Biochemist: The target is a contact-dependent growth inhibition system immunity protein from Enterobacterales: MKFENIAYLLGAYFHQDWFYDAPSPDDVIRNFIERESTARILALKQELDQLLDSDKASISDSFIIDNNGYYDPHVDGLTVYEWLKKIQMMLI

The starting binder is a nanobody, numbered sequentially along its chain: DVQLVESGGGLVQAGGSLRLSCAASGFTFSDYDMYWGRQAPGKGREWVSGISSDGDFTAYASSVKGRFTISRDNAKNTLYLQMNNLKPEDTALYYCARLEINKGLNTLSEYWGQGTQVTVSS

Where does it sit?

Structural biologist: All structures and binding outcomes here are computational estimates, with nothing measured. The site centres on the target's helical stretch from Thr38 to Gln50. The binder's three CDR loops gather around target Thr38, Ala39 and Leu42, while its framework residues Trp47 and Ser62 meet target Gln46 and Gln50, respectively.

Biochemist: Each trial mutates the parent, meaning the best binder so far. What happens with Asp33 to Gln, Tyr35 to Met and Leu99 to Tyr?

Structural biologist: Asp33 hydrogen-bonds to the target backbone at Thr38 and Ala39. Tyr35 lies against both and, like Leu99, contacts target Leu42. The trial is predicted to weaken binding greatly. No reliable binding arrangement emerges, so the individual effects are unclear.

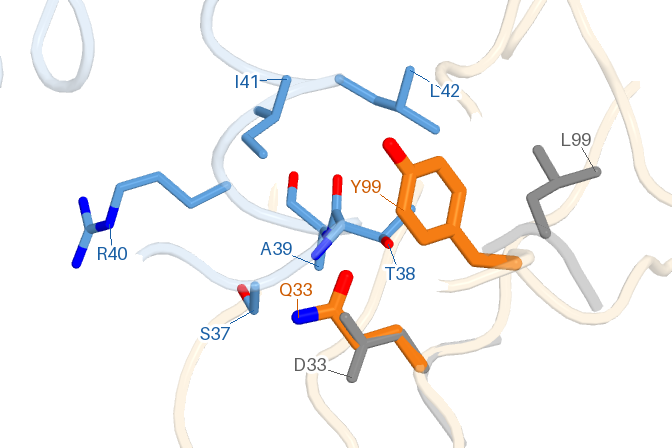
Asp33 to Gln and Leu99 to Tyr overlaid on the parent's pose near target Ser37 to Leu42, with old side chains gray, new ones orange and target residues blue. Each close-up shows one of several predicted models, with close polar atoms joined by dashes; the description keeps to bonds found in a majority of the models.

Biochemist: What about Asp33 to Pro, Phe57 to Arg and Ile101 to Val?

Structural biologist: Beside Asp33's hydrogen bonds, Phe57 covers target Ala39, Arg40 and Ala43, and Ile101 meets target Thr38, Ile41 and Leu42. This comes out far behind in the prediction, with no dependable placement. Proline cannot reproduce aspartate's bonds, and arginine might repel target Arg40.

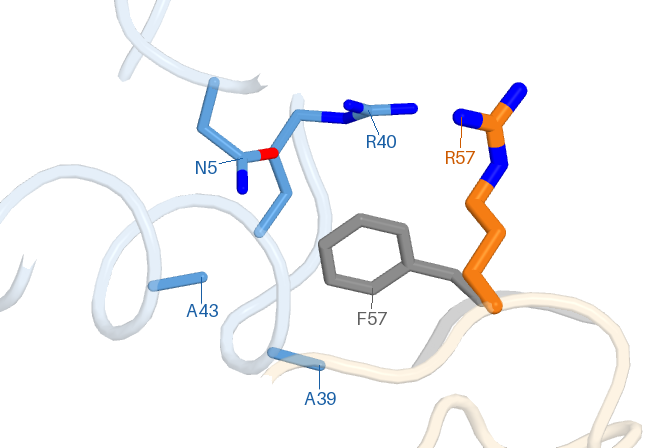
Phe57 to Arg overlaid on the parent's pose near target Ala39, Arg40 and Ala43.

Biochemist: And Tyr35 to Asn with Gly50 to Thr?

Structural biologist: Tyr35 rests against target Thr38, Ala39 and Leu42, bonding to Ala39's backbone, while Gly50 makes no lasting contact. The pair is predicted to strengthen binding greatly and becomes the parent. Asn35 only grazes target Leu42, but Thr50 now sits against target Ala39. Removing a bulky ring while adding a small side chain may seat the helix better, though neither mutation is tested alone.

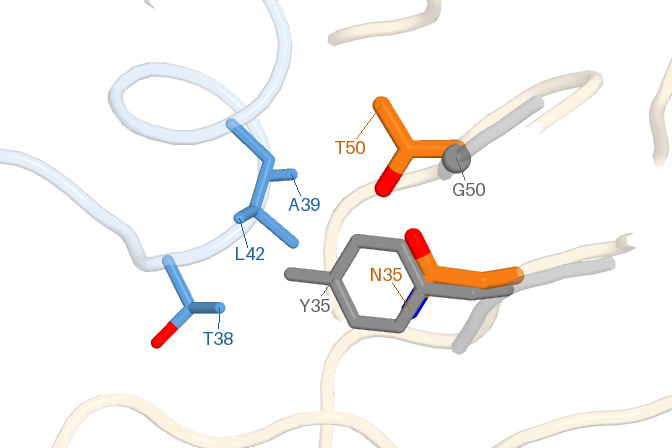
Tyr35 to Asn and Gly50 to Thr beside target Thr38, Ala39 and Leu42.

Biochemist: How do Ser53 to Gly, Asp56 to Ser and Ile101 to Val fare?

Structural biologist: The first two have no steady partners. Ile101 contacts target Thr38 and Ile41, and its backbone hydrogen-bonds to Thr38. The variant comes out behind in the prediction. Val101 keeps only the packing against Thr38, a loss that may outweigh new contacts with that residue from binder Asp33 and Leu99.

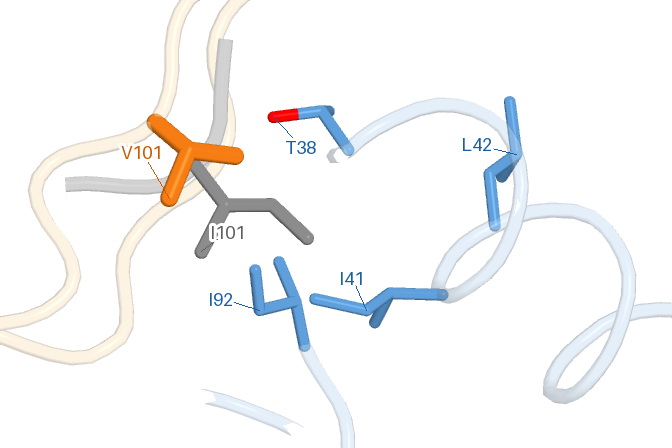
Ile101 to Val among target Thr38, Ile41, Leu42 and Ile92.

Biochemist: What about just Ser53 to Gly and Ile101 to Val?

Structural biologist: Again only Ile101 engages the target, at Thr38 and Ile41, and again binding is predicted to weaken. Valine loses the same hydrogen bond and Ile41 contact, so the setback does not require mutating binder Asp56. Glycine's flexibility could also contribute.

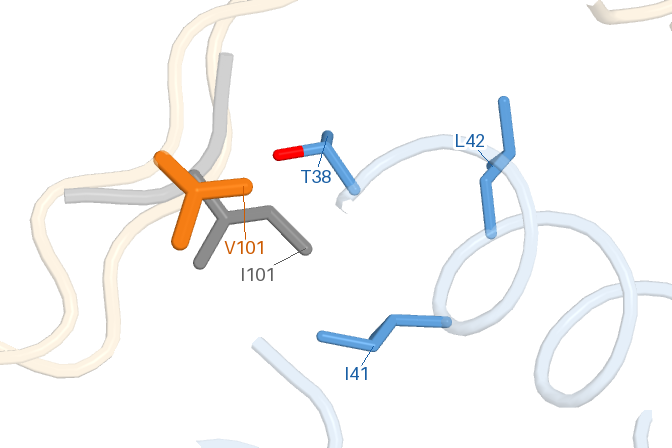
Ile101 to Val beside target Thr38, Ile41 and Leu42.

Biochemist: And Thr50 to Gly, Leu99 to Phe and Asn106 to Phe?

Structural biologist: Thr50 contacts target Ala39, Leu99 meets target Leu42, and Asn106 brushes target Ile92. Predicted binding weakens sharply, and the binder's position becomes uncertain. Losing threonine's packing or accommodating two rings could be responsible.

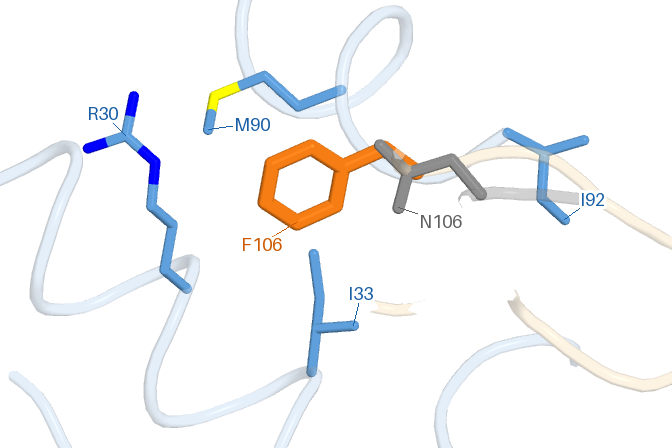
Asn106 to Phe near target Arg30, Ile33, Met90 and Ile92.

Biochemist: What comes of Asp33 to Ser with Phe57 to Tyr?

Structural biologist: Asp33 bonds to the target backbone, and Phe57 lies across target Asn5, Ala39, Arg40 and Ala43. The pair falls far behind in the prediction, without a trustworthy complex. Serine may be too short for those bonds, and tyrosine's hydroxyl may fit poorly.

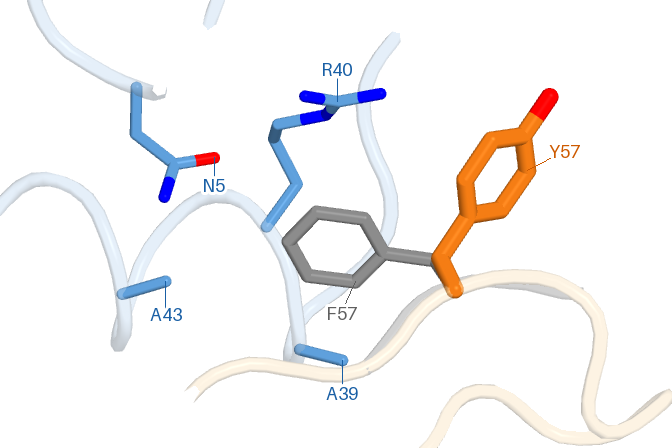
Phe57 to Tyr overlaid on the parent's pose near target Asn5, Ala39, Arg40 and Ala43.

Biochemist: How about Asp33 to Leu and Lys103 to Arg?

Structural biologist: Both original residues hydrogen-bond to the target backbone, Asp33 at Thr38 and Ala39, and Lys103 at Ile33, Glu34 and Glu36. These mutations are predicted to weaken binding severely, leaving no clear pose. Leucine's side chain cannot hydrogen-bond, and arginine's broad tip may not fit where lysine's does.

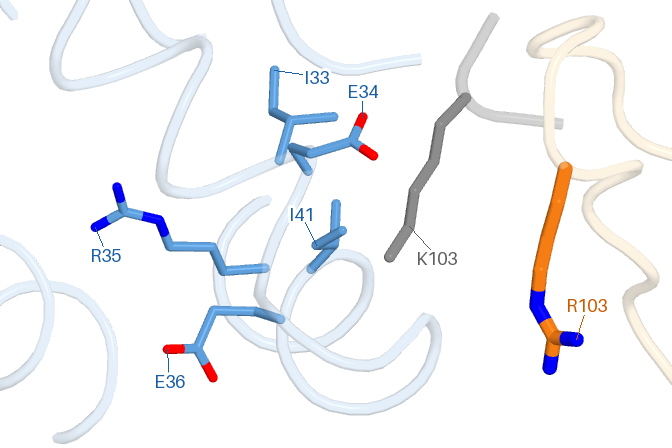
Lys103 to Arg overlaid on the parent's pose near target Ile33, Glu34 and Glu36.

Biochemist: And Asp33 to Gln, Ile51 to Tyr and Ser52 to Trp?

Structural biologist: All three adjoin target Ala39, which Asp33 bonds to and the others skim. The trial comes out far behind in the prediction. There is no reliable structure to inspect, but three larger side chains could crowd this spot.

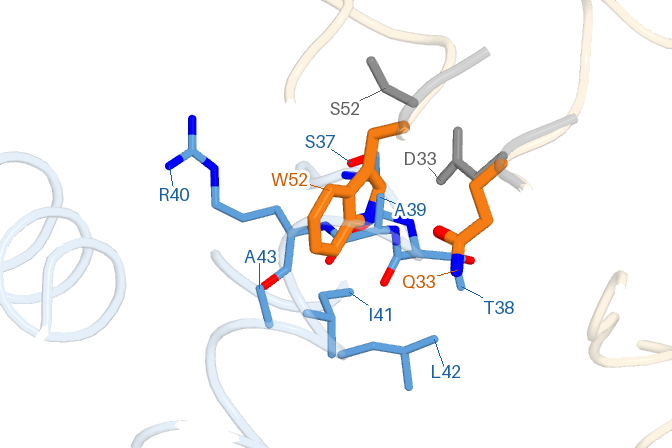
Asp33 to Gln and Ser52 to Trp overlaid on the parent's pose near target Ser37 to Ala43.

Biochemist: What happens with Ser52 to Thr, Ile101 to Val and Ser109 to Thr?

Structural biologist: Ser52 grazes target Ala39, Ile101 contacts target Thr38 and Ile41, and Ser109 has no steady partner. This comes out ahead in the prediction, and all three mutations pass into the parent. Thr52 brushes target Ser37 and Ala39, while Thr109 still lacks a partner. This time Val101 keeps the backbone bond and both contacts, and adds target Ile92. Valine's fit seems to depend on the accompanying mutations, so it cannot take sole credit.

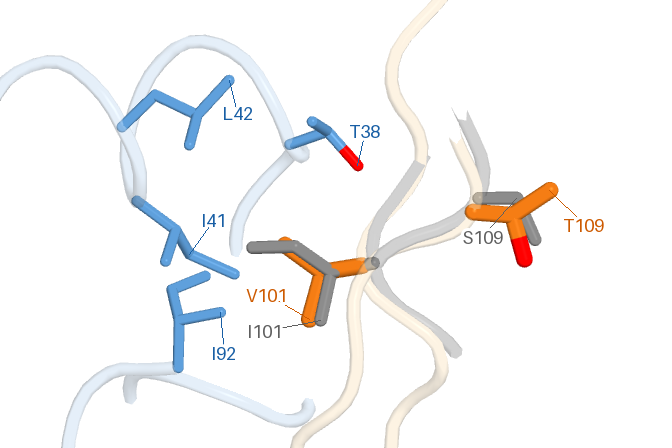
Ile101 to Val and Ser109 to Thr with target Thr38, Ile41, Leu42 and Ile92.

Biochemist: What about Asn35 to Ser and Leu99 to Val?

Structural biologist: Both touch target Leu42, Asn35 only lightly. Binding is predicted to weaken greatly, and no convincing pose remains. Shortening both side chains may leave that hydrophobic leucine poorly covered.

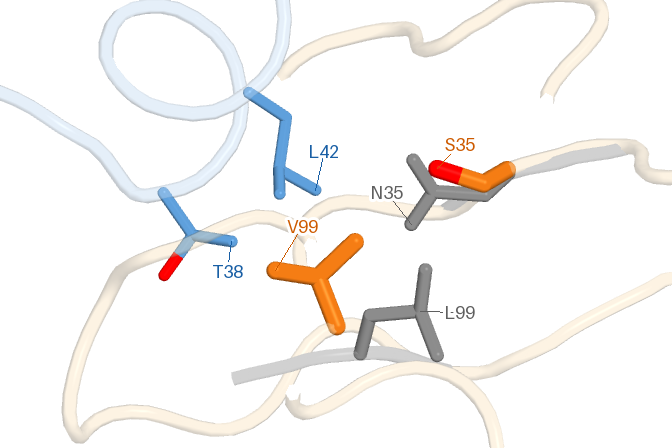
Asn35 to Ser and Leu99 to Val overlaid on the parent's pose near target Thr38 and Leu42.

Biochemist: And Ile51 to Asp, Leu99 to Met and Val101 to Asn?

Structural biologist: Ile51 skims target Ala39, Leu99 meets target Leu42, and Val101 nestles among target Thr38, Ile41 and Ile92. The prediction puts this far behind, with the placement unresolved. Asparagine probably suits those isoleucines poorly, and aspartate might disturb the binder's own packing.

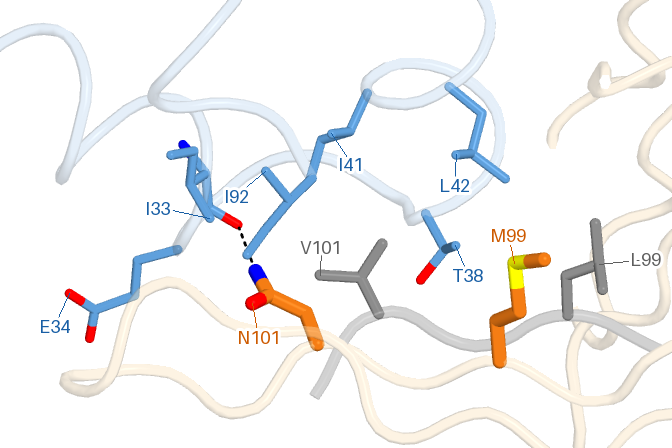
Val101 to Asn and Leu99 to Met near target Thr38, Ile41, Leu42 and Ile92.

Biochemist: How do Thr50 to Gly, Thr52 to Ser and Leu99 to Arg fare?

Structural biologist: The threonines sit by target Ala39, and Leu99 against target Leu42. The prediction is about level, so the parent stays. However, the binder adopts a different pose, with Gly50 and Ser52 grazing target Met89. Arg99 forms salt bridges with target Asp49 and Asp53 and contacts Gln88, though the target's nearby Lys45 and Lys85 may repel it. This says little about arginine's fit at the original site.

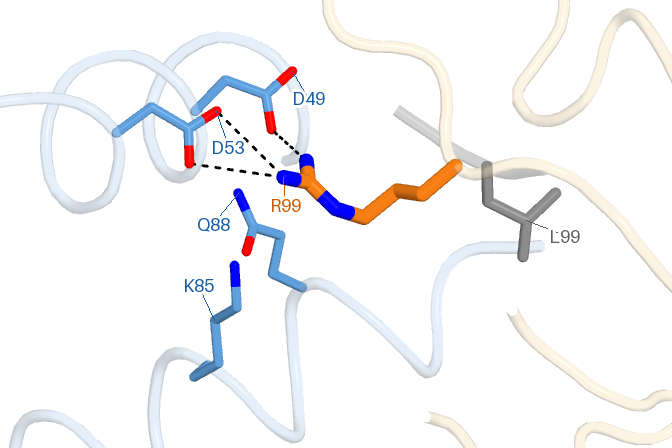
Leu99 to Arg, with the parent overlaid on the new pose, near target Asp49, Asp53, Lys85 and Gln88.

Biochemist: What comes of Phe57 to Ile with Leu99 to Gly?

Structural biologist: Phe57 covers target Ala39, Arg40 and Ala43, and Leu99 covers target Leu42. The pair is predicted to weaken binding markedly. No credible complex forms, plausibly because two nonpolar contacts shrink at once.

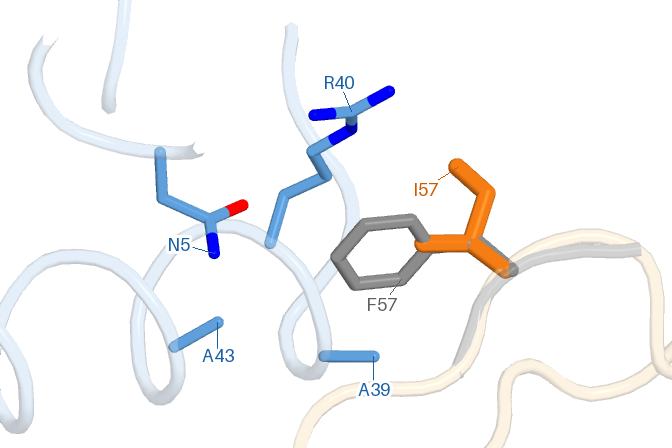
Phe57 to Ile overlaid on the parent's pose near target Ala39, Arg40 and Ala43.

Biochemist: And Asp33 to Glu with Phe57 to Leu?

Structural biologist: Both contact target Ala39, with Asp33 also supplying its bonds to the backbone. The variant lands far behind in the prediction and cannot be placed reliably. Charge and hydrophobic character are preserved, which suggests that length or shape matters at one or both positions.

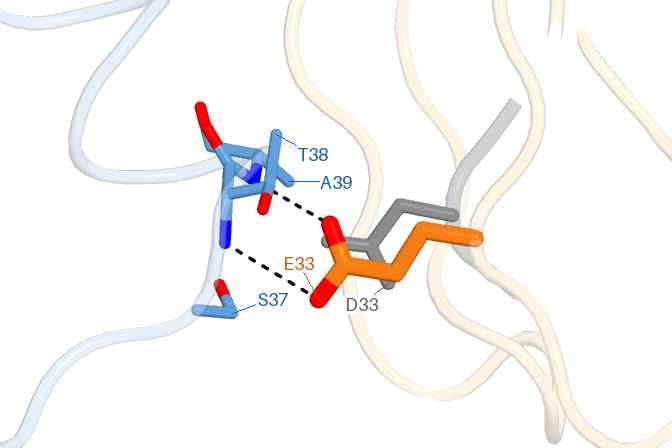
Asp33 to Glu beside target Ser37, Thr38 and Ala39.

Biochemist: How about Thr50 to Gly and Glu100 to Trp?

Structural biologist: Thr50 rests on target Ala39, and Glu100 brushes target Thr38. Predicted binding weakens greatly. Neither replacement holds a contact and the pose shifts, so binder Asp33 loses target Ala39 and binder Phe57 loses target Ala43. Threonine may help seat those residues, although the tryptophan could also drive the shift.

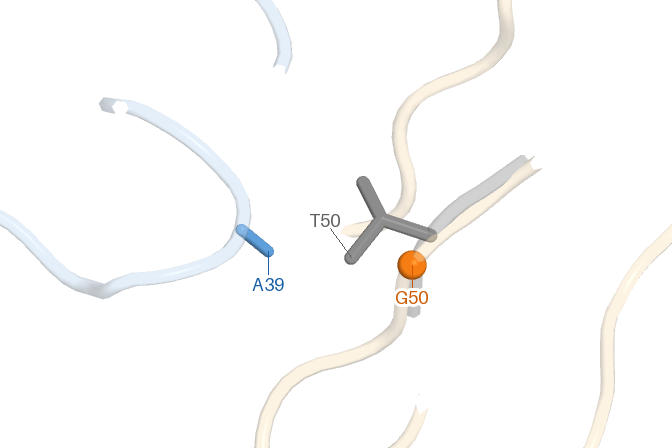
Thr50 to Gly beside target Ala39.

Biochemist: What about Thr50 to Asn and Thr52 to Val?

Structural biologist: Thr50 contacts target Ala39, while Thr52 lightly touches target Ser37 and Ala39. Predicted binding is essentially unchanged, and the parent stays. Asn50 keeps the packing and adds a hydrogen bond to that alanine's backbone, and Val52 keeps the light contacts. The new bond may merely repay the cost of shedding water.

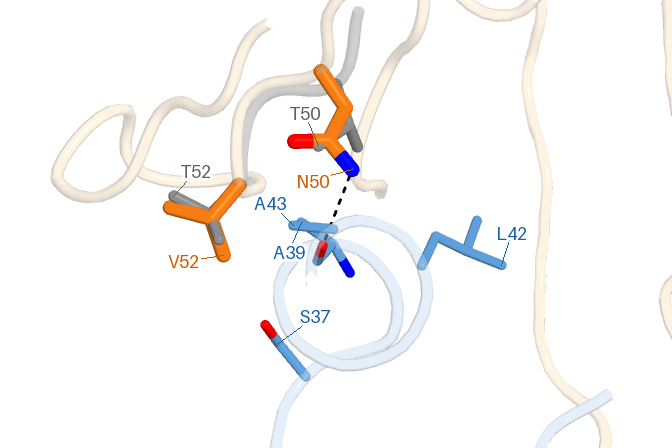
Thr50 to Asn and Thr52 to Val near target Ser37, Ala39, Leu42 and Ala43.

Biochemist: And Phe57 to Ile, Val101 to Leu and Asn106 to Trp?

Structural biologist: Phe57 lies over target Ala39, Arg40 and Ala43, and Val101 meets target Thr38, Ile41 and Ile92. In this parent, Asn106 hydrogen-bonds to the target backbone at Met90 and Ile92. The trial comes out far behind in the prediction, with no settled pose. Losing the phenyl ring or asparagine's bonds could explain it, as could crowding by leucine.

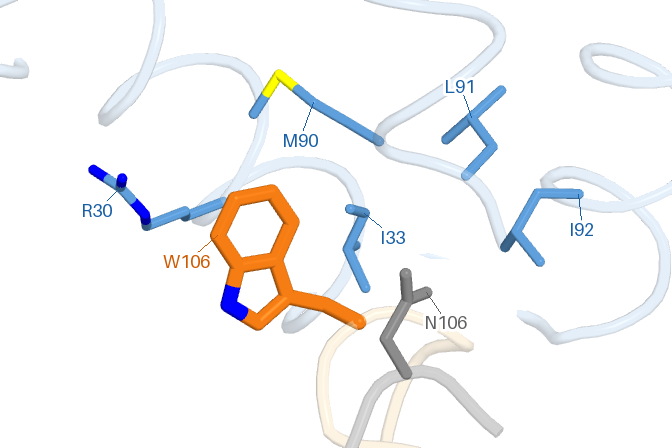
Asn106 to Trp near target Met90, Leu91 and Ile92.

Biochemist: Which design is best overall?

Structural biologist: The one carrying Tyr35 to Asn, Gly50 to Thr, Ser52 to Thr, Ile101 to Val and Ser109 to Thr. It comes out far ahead of the start in the prediction, with a confidently modelled interface: DVQLVESGGGLVQAGGSLRLSCAASGFTFSDYDMNWGRQAPGKGREWVSTITSDGDFTAYASSVKGRFTISRDNAKNTLYLQMNNLKPEDTALYYCARLEVNKGLNTLTEYWGQGTQVTVSS

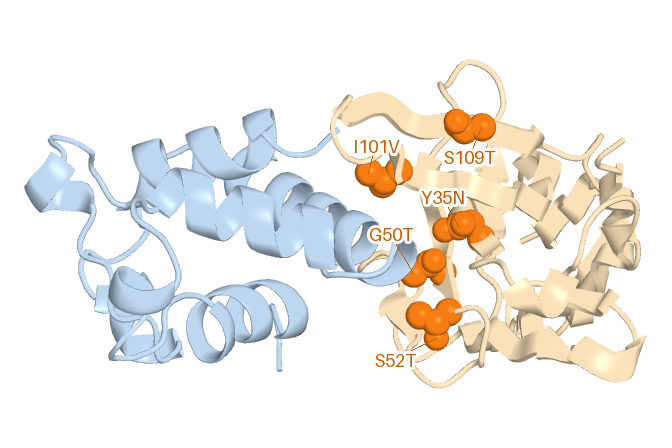
The whole final complex, with the target pale blue, the binder pale orange and side chains that differ from the start as orange spheres.

Biochemist: So what does this target want from a binder?

Structural biologist: The predictions favor polar groups that meet its exposed backbone. Binder Asp33 bonds to target Thr38 and Ala39 at the start of a helix, where free backbone NH groups suit a short, negative side chain. Binder Lys103 bonds to target Glu34 and Glu36, and binder Asn106 to target Met90 and Ile92.

They also favor closely fitted packing: binder Phe57 over target Ala39, Arg40 and Ala43, binder Leu99 on target Leu42, and a branched nonpolar residue at binder 101 against target Thr38 and Ile41, with valine's merit depending on context. A compact Asn35 in the binder pairs well with threonine, or apparently asparagine, at position 50 against target Ala39. Framework Trp47 and Ser62 complete the interface at target Gln46 and Gln50.

The predictions argue against replacing binder Asp33 or Phe57 even conservatively, adding large aromatics around the site, or, in this pose, changing Leu99 or returning position 50 to glycine. Because those mutations always come with others, these cautions rest on recurring patterns rather than isolated effects.